# Replacements in an antibody Fv directed at a bacterial cupin

The starting design is an antibody Fv modeled against a bacterial cupin domain-containing protein.

Starting design: VH: EVQLVESGGGLVQPGGSLRLSCAASGFTFSTQNMNWVRQAPGKGLEWVGEISLRGGVPTTHYAESVKGRFTISRDDSKNSLYLQMNSLKTEDTAVYYCARLRFGSNKYKNPADAKSPWGQGTTVTVSS VL: DIVMTQTPLSLSVTPGQPASISCKSSQSLLHSNGFTYLNWVLQKPGQSPQRLIYEVSKRDSGVPDRFSGSGSGTDFTLKISRVEAEDVGVYYCMQKLYLITFGQGTKLEIK

Target: MFLPTSTSHHFTSEFARKKQLLPEELSALVFSHGSMKLRYYAPQEEDRQIAHAQDELYIVISGSGFFEQNGKEHSFQPHDVIFVPAGVDHRFTNFTEDFATWVIFYGSPGGELKLS

This is the structural model for those sequences.
């Protein structure tokens, strides 16, 4: 019998969308490996997240809106990838109710050092 | 001019079926959650159900009083919301509103998309 | 389901006088995301309901500043500093922490 997914290292957006949030969570943890965490994030009313200690990538699944980082605002659409350096304040704004995104946190607290 | 216009109400016998429609205009219907709310004669508001677009996949939720009997659907190409009501009971007699029920302060570049409109309602009477 | 209890259920007010409506929920409406899921809705005579206050205290567009909302947790209040004839109708609190529920309504009349 084939069991779906959490040990298969292949995660569909449908699987992630159906995951239950733990109490106090803003997003659902889908997978973690070492320092890396893959989460599913689908805020409804507002994005009230705060800056995180790790570098992060967003990969937009659905919806559209704007993303604010470092005092700048840029539009986003499905399949966009957004990088946020560790410690940087950011938030999604003016997004549609179908909005959902992957979030990947990775690396050391404070972010990765650039190697020359 | 954001509008929601319900139709399809009428008189029906207990055990019968009825399909309500809600035509939306003046805002971006295809990206927004929608709700049905009803009001029995002389009574307060009662939520019936929603169709949520979380993650881009329509998912429905219902009040316990209607679960298994009512079905919410949408057709984004027609900017329309539907309520299929089966196995109707006399306690389903009410004015039925379609509405966009927002709780947040999310701002939109198009101000129409930030509104929480209600339709005028359509009357369903279930009686022998 | 979260039960929303309004008091009073009926209120008769002389024009120009204040009015206050209480709404209590059977459990806290504060979510871990920091959002409190409490709105106020007004249904004027012969009209469809309309949103009045969202997120406890924020007035919807076009709502006069004589309306104010306050509260936290399980206890919420809608106040009208000076009631006018156009304020008559039925006021409902509502929540969306779980499946949406409404209070019973408070009918405001001019004395």
């Amino acid at each position: 019998m084939f069991l779906p997914t959490s040990t298969s290292h292949h995660f569909t957006s449908e699987f992630a969308r159906k995951k239950q949030l733990l109490p106090e969570e803003l997003s659902a943890l889908v997978f973690s490996h070492g320092s890396m965490k893959l989460r599913y994030y689908a805020p409804q009313e507002e994005d009230r997240q705060i800056a995180h200690a790790q570098d992060e990538l967003y990969i937009v699944i659905s919806g559209s809106g704007f993303f604010e980082q470092n005092g700048k605002e840029h539009s986003f659409q499905p399949h966009d990838v957004i990088f946020v350096p560790a410690g940087v304040d950011h938030r999604f704004t003016n997004f549609t109710e179908d909005f959902a995104t992957w979030v990947i946190f990775y690396g050391s607290p404070g972010g990765e050092l650039k190697l020359s | 001019e954001v509008q929601l216009v319900e139709s399809g109400g009428g008189l029906v016998q207990p055990g019968g079926s009825l399909r309500l429609s809600c035509a939306a205009s003046g805002f971006t219907f295809s990206t927004q959650n929608m709700n049905w709310v009803r009001q029995a004669p002389g009574k307060g508001l009662e939520w019936v159900g929603e169709i949520s677009l979380r993650g881009g996949v329509p998912t429905t939720h219902y009040a316990e009083s209607v679960k298994g009997r009512f079905t919410i659907s949408r057709d984004d190409s027609k900017n329309s919301l539907y309520l299929q009501m089966n196995s109707l009971k006399t306690e389903d007699t009410a004015v039925y509103y379609c509405a966009r029920l927002r709780f947040g302060s999310n701002k939109y570049k198009n101000p129409a998309d930030a509104k929480s409109p209600w339709g005028q309602g359509t009357t369903v009477t279930v009686s022998s | 389901d979260i039960v929303m209890t309004q008091t009073p259920l009926s209120l008769s007010v002389t024009p120009g006088q204040p009015a206050s409506i209480s709404c209590k929920s059977s459990q806290s409406l504060l979510h871990s995301n920091g959002f409190t899921y409490l709105n106020w809705v007004l249904q004027k005579p012969g009209q469809s309901p309309q949103r009045l206050i969202y997120e406890v205290s924020k007035r919807d567009s076009g709502v006069p500043d004589r309306f104010s909302g306050s509260g936290s947790g399980t206890d919420f209040t809608l106040k009208i500093s000076r009631v006018e004839a156009e304020d008559v109708g039925v006021y409902y609190c509502m929540q969306k922490l779980y499946l949406i529920t409404f209070g019973q309504g408070t009918k405001l009349e001019i004395k």

Binder residues carry H: (heavy chain) or L: (light chain), target residues have no prefix, and numbering runs sequentially along each chain.

The Fv sits mainly on target loops. CDR-H1 meets Gln44, Thr96 and Glu97, while CDR-H2 reaches Ala42, Asp98 and the helical residue Arg17. CDR-H3 contacts Glu46, Phe66 and the stretch from Asn94 to Glu97. The light chain lies against Glu24, Glu45 and Arg48.

All structures are computed, so every binding effect is a prediction rather than a measurement. Each variant is made from, and compared with, the best design so far, called the template.

## 1. H:G55L, H:S105G and H:N106Q

Together, H:G55L, H:S105G and H:N106Q make predicted binding much weaker. The variant cannot be placed reliably on the target. In the template, H:Gly55 lies near Tyr40 and Asp98, H:Ser105 hydrogen-bonds to Glu46, and H:Asn106 bonds to the Phe95 backbone. Crowding by leucine or disruption of those bonds could be responsible. The template is unchanged.

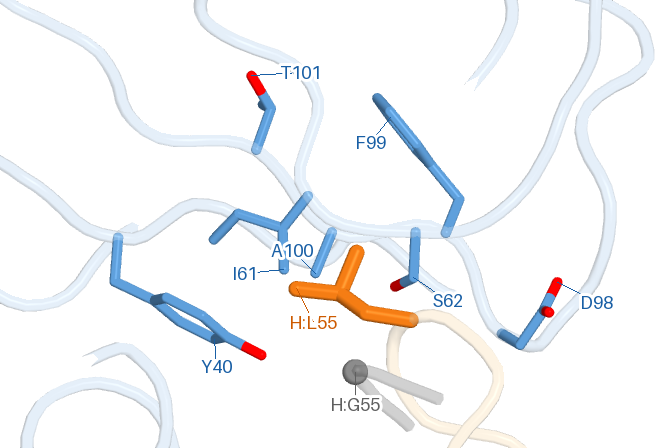
H:G55L overlaid on the template's pose, with the old residue gray, the new side chain orange and target residues, including Tyr40, Ser62 and Asp98, blue. Throughout, dashed lines are the polar contacts of just the one model drawn; the text follows the consensus of the predictions, so the two can differ.

## 2. H:S105N, H:K109I and L:Y37W

For H:S105N, H:K109I and L:Y37W, the prediction is essentially no difference. H:Asn105 loses serine's hydrogen bond to Glu46, while H:Ile109 preserves contact with Phe66. The larger L:Trp37 reaches Gln44 as well as Glu45, but L:Phe35 loses its Glu45 contact. Gains and losses may cancel, and the template stays.

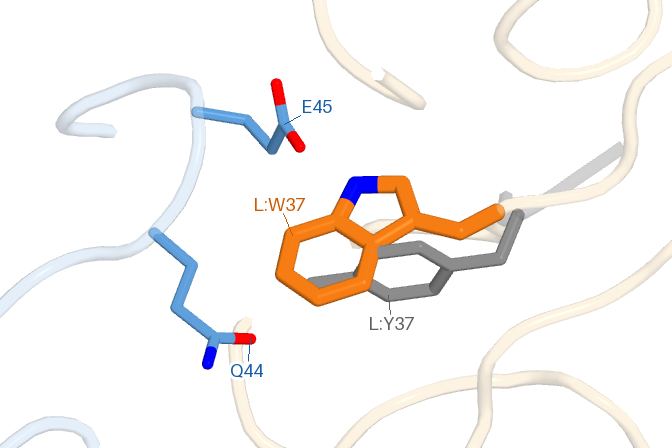
L:Y37W beside target Gln44 and Glu45.

## 3. H:Y108P

With the template as the baseline, H:Y108P sharply lowers predicted affinity and is not kept. No dependable binding orientation emerges. The CDR-H3 tyrosine only grazes Asn94 through Glu97, so its contacts do not explain the drop. Proline's backbone restraint may suit this particular loop sequence poorly.

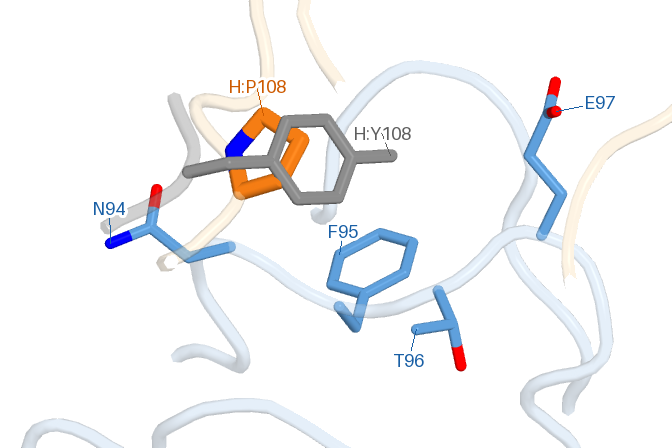
H:Y108P overlaid on the template's pose, near target Asn94 through Glu97.

## 4. H:R54Y

Modeling suggests that H:R54Y greatly loosens binding, leaving the Fv's placement uncertain. In CDR-H2, H:Arg54 hydrogen-bonds to the Arg17 backbone and rests against Ala42. A rigid aromatic ring probably cannot reproduce arginine's flexible reach and hydrogen-bond geometry. Arginine stays.

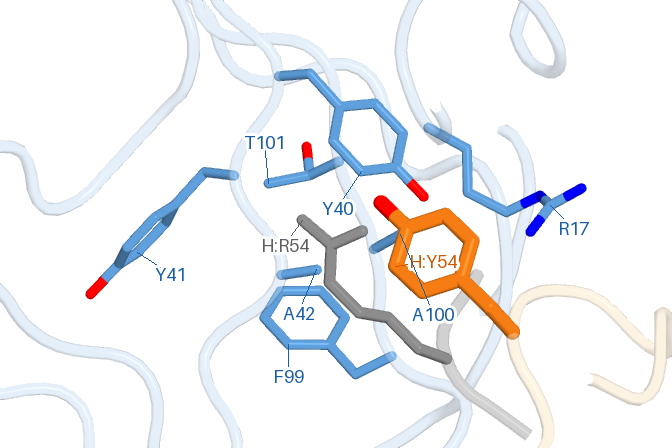
H:R54Y overlaid on the template's pose, near target Arg17, Tyr40 and Ala42.

## 5. H:L53N, H:R54W and L:E55Q

H:L53N, H:R54W and L:E55Q yield a binder expected to grip far less firmly, and none is retained. There is no trustworthy complex to inspect. In the template, H:Leu53 lies against Asp98, and L:Glu55 pairs with Arg48 despite the like-charged Glu46 nearby. Another aromatic residue in place of H:Arg54 is a plausible cause, although its effect is not isolated.

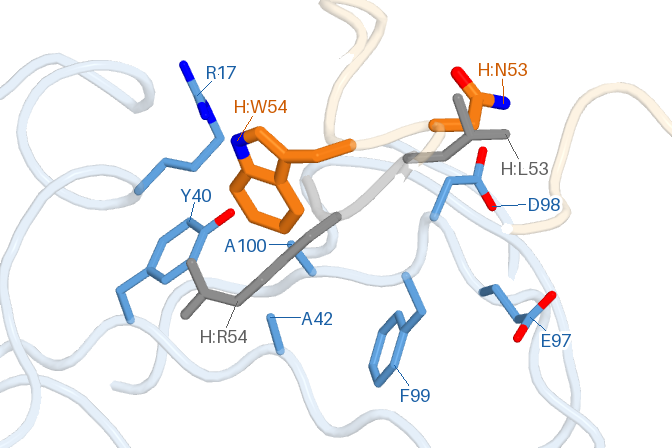
H:R54W and H:L53N overlaid on the template's pose, near target Arg17, Ala42 and Asp98.

## 6. H:K107G

H:K107G is predicted to give a better binder and enters the template. The hydrogen bond to Asn94 survives because it uses this residue's backbone. Elsewhere, the H:Arg100 salt bridge to Glu97 and the L:Phe35 contact with Arg48 disappear. Contacts therefore do not explain the gain, though glycine may let CDR-H3 adopt a less strained shape.

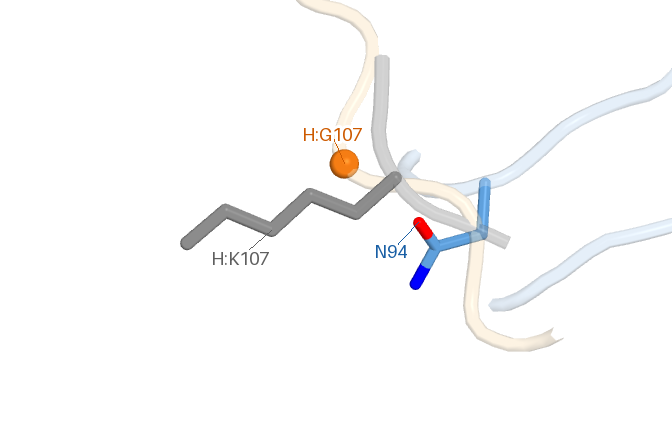
H:K107G beside target Asn94.

## 7. H:K115E

H:K115E makes computed binding much weaker and is dropped. Neither residue contacts the target steadily, yet H:Gly55 and L:Ser32 lose hydrogen bonds to the backbones of Asp98 and Pro23, respectively. The charge reversal may act indirectly, by reshaping CDR-H3 or disfavoring approach to an acidic surface.

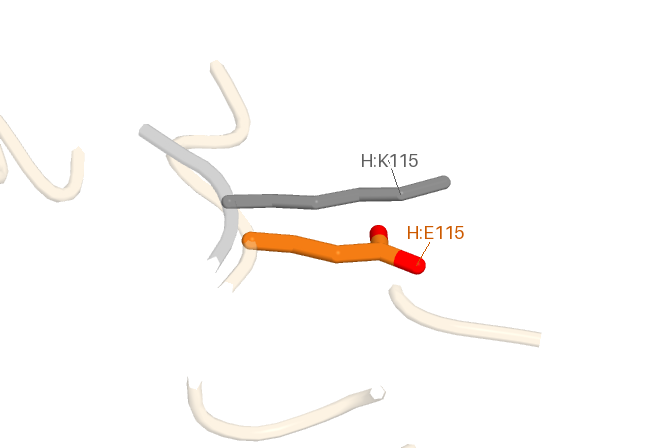
H:K115E, with no target residue close enough to be drawn.

## 8. H:G104E, H:N106L and L:N33F

For H:G104E, H:N106L and L:N33F, the computed verdict is far worse, and the template stands. The variant has no reliable placement. Beforehand, the H:Gly104 backbone bonds to Glu45, H:Asn106 lightly touches nearby loops, and L:Asn33 brushes Leu26 and Arg48. A new carboxylate beside Glu45 could be repelled, but either hydrophobic replacement might also contribute.

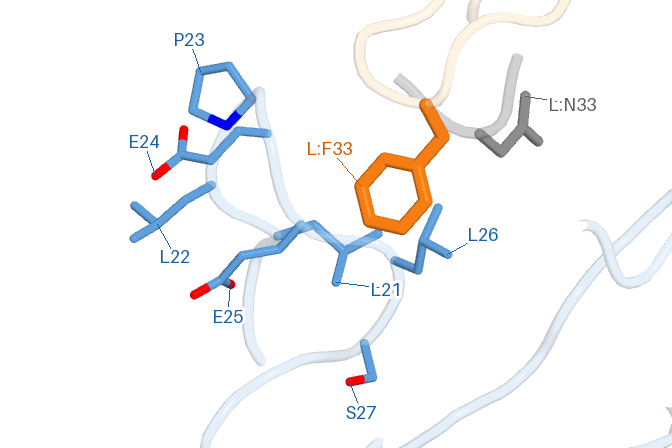
L:N33F overlaid on the template's pose, near target Leu21 through Ser27.

## 9. H:Q32R

Relative to the template, H:Q32R raises predicted affinity and is carried forward. Glutamine in CDR-H1 scarcely reaches Glu97, whereas the longer, positive arginine lies against it and forms a salt bridge. H:Arg100 also regains its bridge to Glu97, and L:Phe35 its Arg48 contact. Better charge pairing appears to outweigh the hydrogen bonds lost from H:Asn33 to Glu97 and H:Gly55 to Asp98.

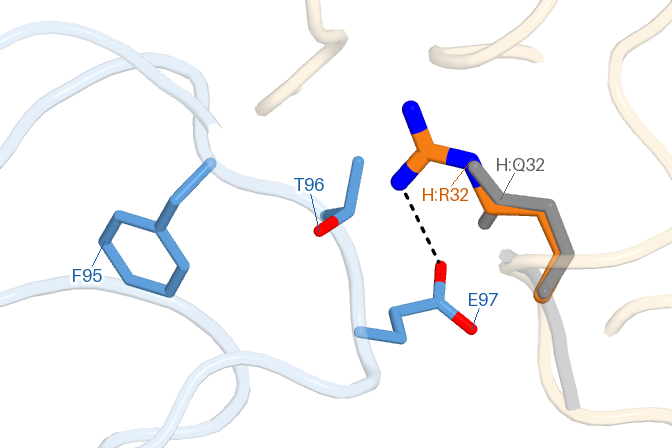
H:Q32R beside target Phe95, Thr96 and Glu97.

## 10. H:L53Y

The modeled complex suggests that H:L53Y greatly loosens binding, so it is discarded. Tyrosine still contacts Asp98, but H:Thr31 loses its hold on Thr96 and the Glu97 backbone, and H:Arg32 loses its salt bridge. The bulky ring may displace neighboring CDR-H1, at a cost that a new contact between H:Asn106 and Glu45 does not offset.

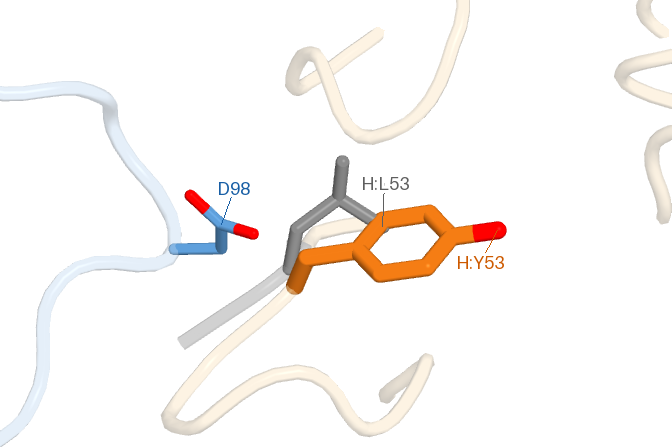
H:L53Y beside target Asp98.

## 11. H:G55L, L:N33E and L:F35H

H:G55L, L:N33E and L:F35H yield a binder predicted to hold on far less firmly, and the template remains. H:Leu55 engages Arg17 and L:Glu33 meets Leu26, but L:His35 keeps Arg48 without phenylalanine's contacts to Glu45 and Glu46. H:Arg54 and H:Gly56 lose their bonds to the Arg17 and Asp98 backbones. This suggests that leucine distorts CDR-H2, though it is never tested alone.

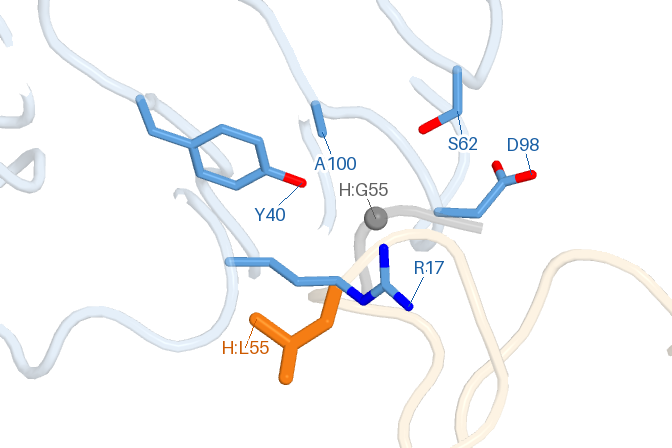
H:G55L among target Arg17, Tyr40, Ser62, Asp98 and Ala100.

## 12. H:V57I, H:Y108P and H:D113E

H:V57I, H:Y108P and H:D113E are expected to give a better binder, and all enter the template. H:Ile57 keeps valine's contact with Arg17, H:Pro108 touches Asn94 more lightly than tyrosine does, and H:113 still has no steady target contact.

H:Ser105 and H:Asn106 gain backbone hydrogen bonds to Glu45, and H:Asn106 also bonds to the Gln44 backbone, while H:Arg32 and H:Arg100 lose their Glu97 salt bridges. Proline is harmful in variant 3 but now follows H:Gly107, which may help the loop accommodate it. The accompanying replacements could matter as well.

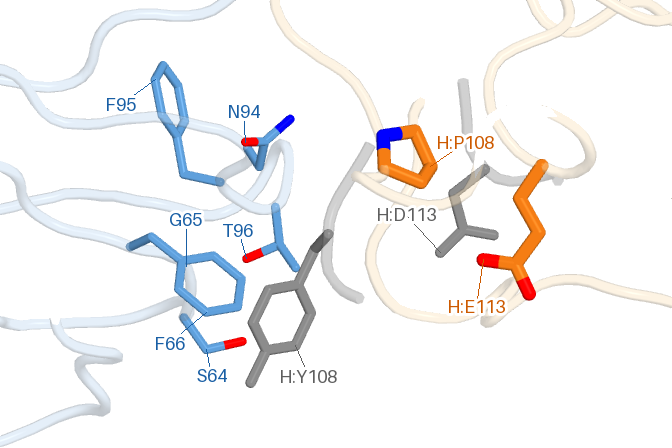
H:Y108P and H:D113E, shown with target Phe66 and Asn94 through Thr96.

## 13. L:S32K

L:S32K leaves predicted binding about the same and is not adopted. Serine in CDR-L1 only skims Glu24 and Glu25. Lysine settles against Leu26, as does L:Asn33, but forms no salt bridge with either glutamate. These added contacts seem to contribute little.

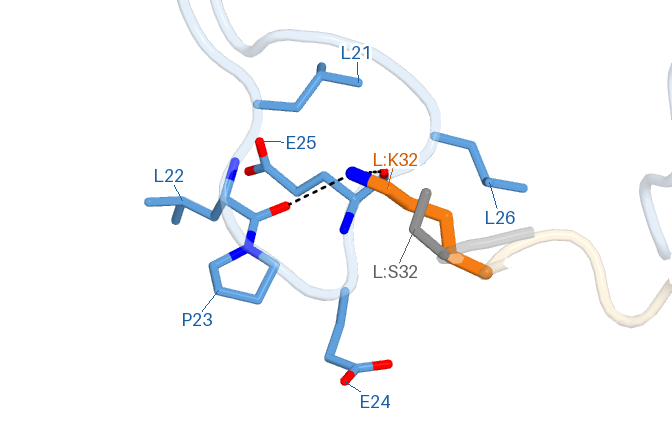
L:S32K beside target Leu21 through Leu26.

## 14. L:K96E

For L:K96E, the prediction is far worse binding, with no well-defined complex. In CDR-L3, L:Lys96 forms a salt bridge with Glu45. Glutamate presumably turns that attraction into repulsion. Lysine stays.

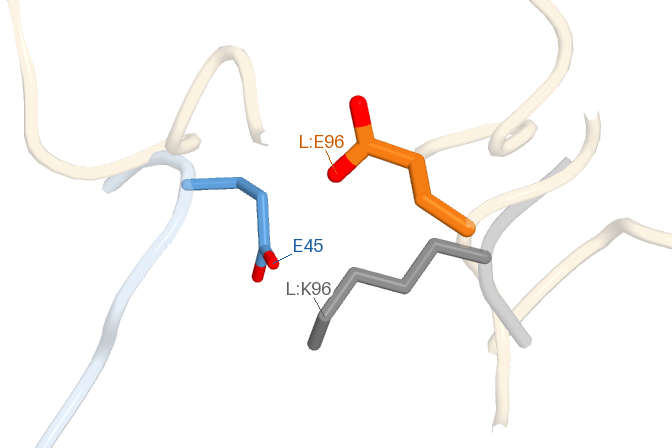
L:K96E overlaid on the template's pose, beside target Glu45.

## 15. H:L53I, H:A114G and L:L97Q

Against the template, H:L53I, H:A114G and L:L97Q raise computed affinity, and all are kept. H:Ile53 adds Glu97 to leucine's contact with Asp98, while H:Arg54 and H:Gly55 gain bonds to the Ala42 and Asp98 backbones. The other replaced positions make no steady target contact before or after. Isoleucine's branching may seat CDR-H2 better, but indirect help from the other replacements cannot be excluded.

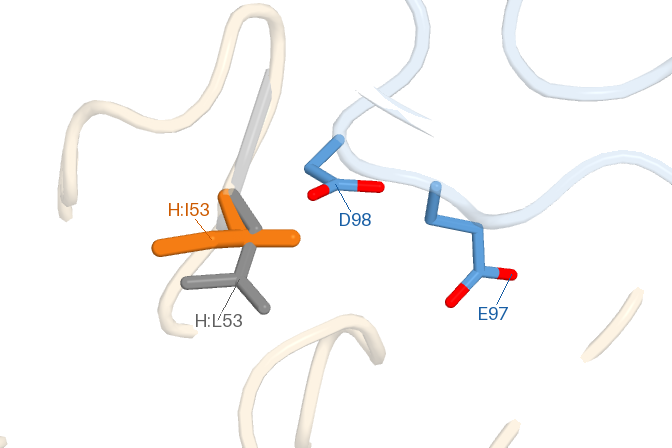
H:L53I beside target Glu97 and Asp98.

## 16. H:G104F, H:N106P and L:F35N

The model indicates that H:G104F, H:N106P and L:F35N loosen binding, so the template stays. H:Phe104 makes fuller contact with Glu45 and Glu46, and L:Asn35 trades ring contact with Glu46 for a hydrogen bond. However, H:Pro106 bonds only to Asn94, giving up asparagine's bonds to Gln44, Glu45 and Phe95. H:Ser105 also loses its bonds to Glu45 and Glu46. Proline cannot donate hydrogen bonds, and the broken network probably outweighs the gains, which include a restored H:Arg100 bridge to Glu97.

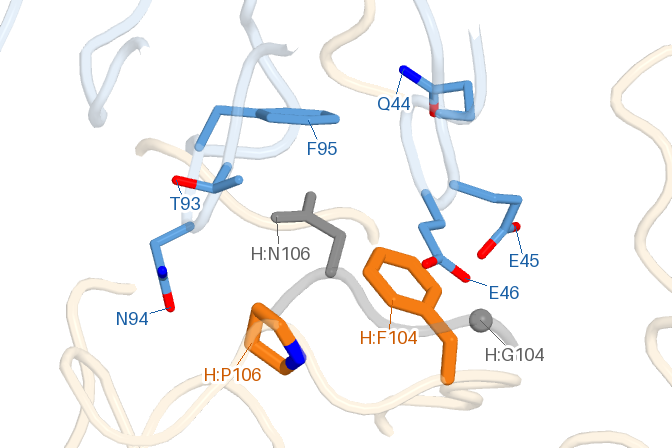
H:N106P and H:G104F near target Gln44 through Glu46 and Thr93 through Phe95.

## 17. H:K109L

H:K109L is predicted to give a poorer binder and is not kept. Lysine lies along Phe66 and Asn94 and pairs its charged tip with Glu73. Leucine keeps Asn94 and adds Thr96, but loses Phe66 and the salt bridge, and the return of H:Arg100's bridge to Glu97 does not compensate. Isoleucine may be tolerated in variant 2 because it retains Phe66, in a template with no Glu73 bridge to lose.

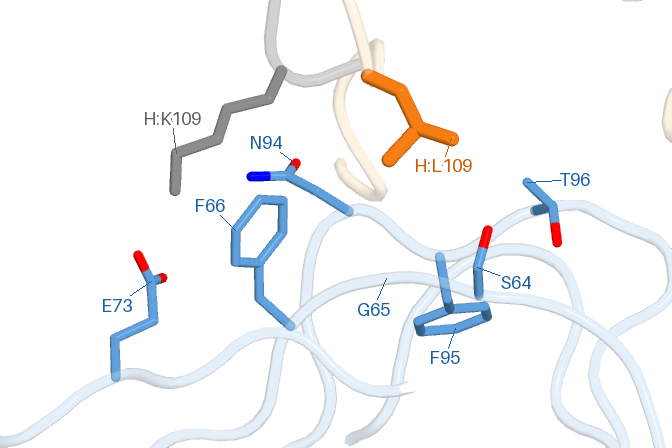
H:K109L among target Phe66, Glu73, Asn94 and Thr96.

## The final design and what the target favors

Variant 15 is the best overall, with predicted binding far stronger than that of the starting design. It carries H:Q32R, H:L53I, H:V57I, H:K107G, H:Y108P, H:D113E, H:A114G and L:L97Q.

Final design: VH: EVQLVESGGGLVQPGGSLRLSCAASGFTFSTRNMNWVRQAPGKGLEWVGEISIRGGIPTTHYAESVKGRFTISRDDSKNSLYLQMNSLKTEDTAVYYCARLRFGSNGPKNPAEGKSPWGQGTTVTVSS VL: DIVMTQTPLSLSVTPGQPASISCKSSQSLLHSNGFTYLNWVLQKPGQSPQRLIYEVSKRDSGVPDRFSGSGSGTDFTLKISRVEAEDVGVYYCMQKQYLITFGQGTKLEIK

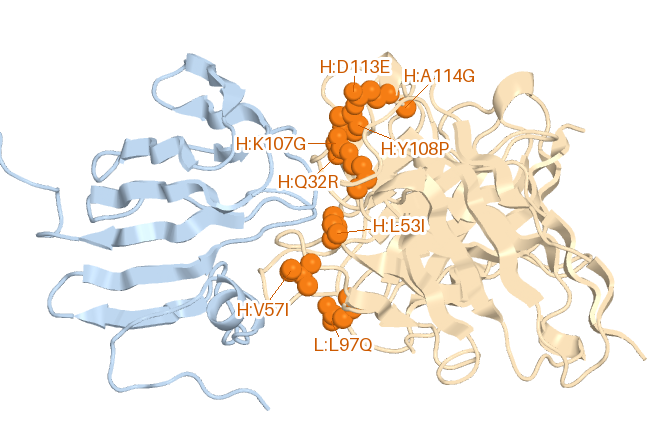
The final complex, with the target pale blue, the binder pale orange and side chains that differ from the start as orange spheres.

The predictions favor a binder that hydrogen-bonds to the target's exposed loop backbone and complements its acidic side chains. In CDR-H3, the small polar H:Ser105 and H:Asn106 hold Gln44 through Glu46, with the asparagine also reaching Asn94 and Phe95. Glycine is preferred to lysine at H:107. In CDR-H1, the polar H:Thr31 and H:Asn33 secure Glu97.

In CDR-H2, the models favor branched aliphatic residues at H:53 and H:57, arginine at H:54 for the Arg17 and Ala42 backbones, and probably glycine at H:55. Lysines at L:96 and H:109 pair with Glu45 and Glu73, while aromatic L:Phe35 and L:Tyr37 cover Glu45, Glu46 and Arg48.

The predictions argue against aromatic residues at H:53 or H:54, charge reversal at L:96 or H:115, and leucine at H:109. Combined replacements also caution, less conclusively, against enlarging H:Gly55 or H:Gly104 and against replacing H:Asn106 or L:Phe35. Proline at H:108 is favored only alongside other changes, so it needs to be judged within the loop that will carry it.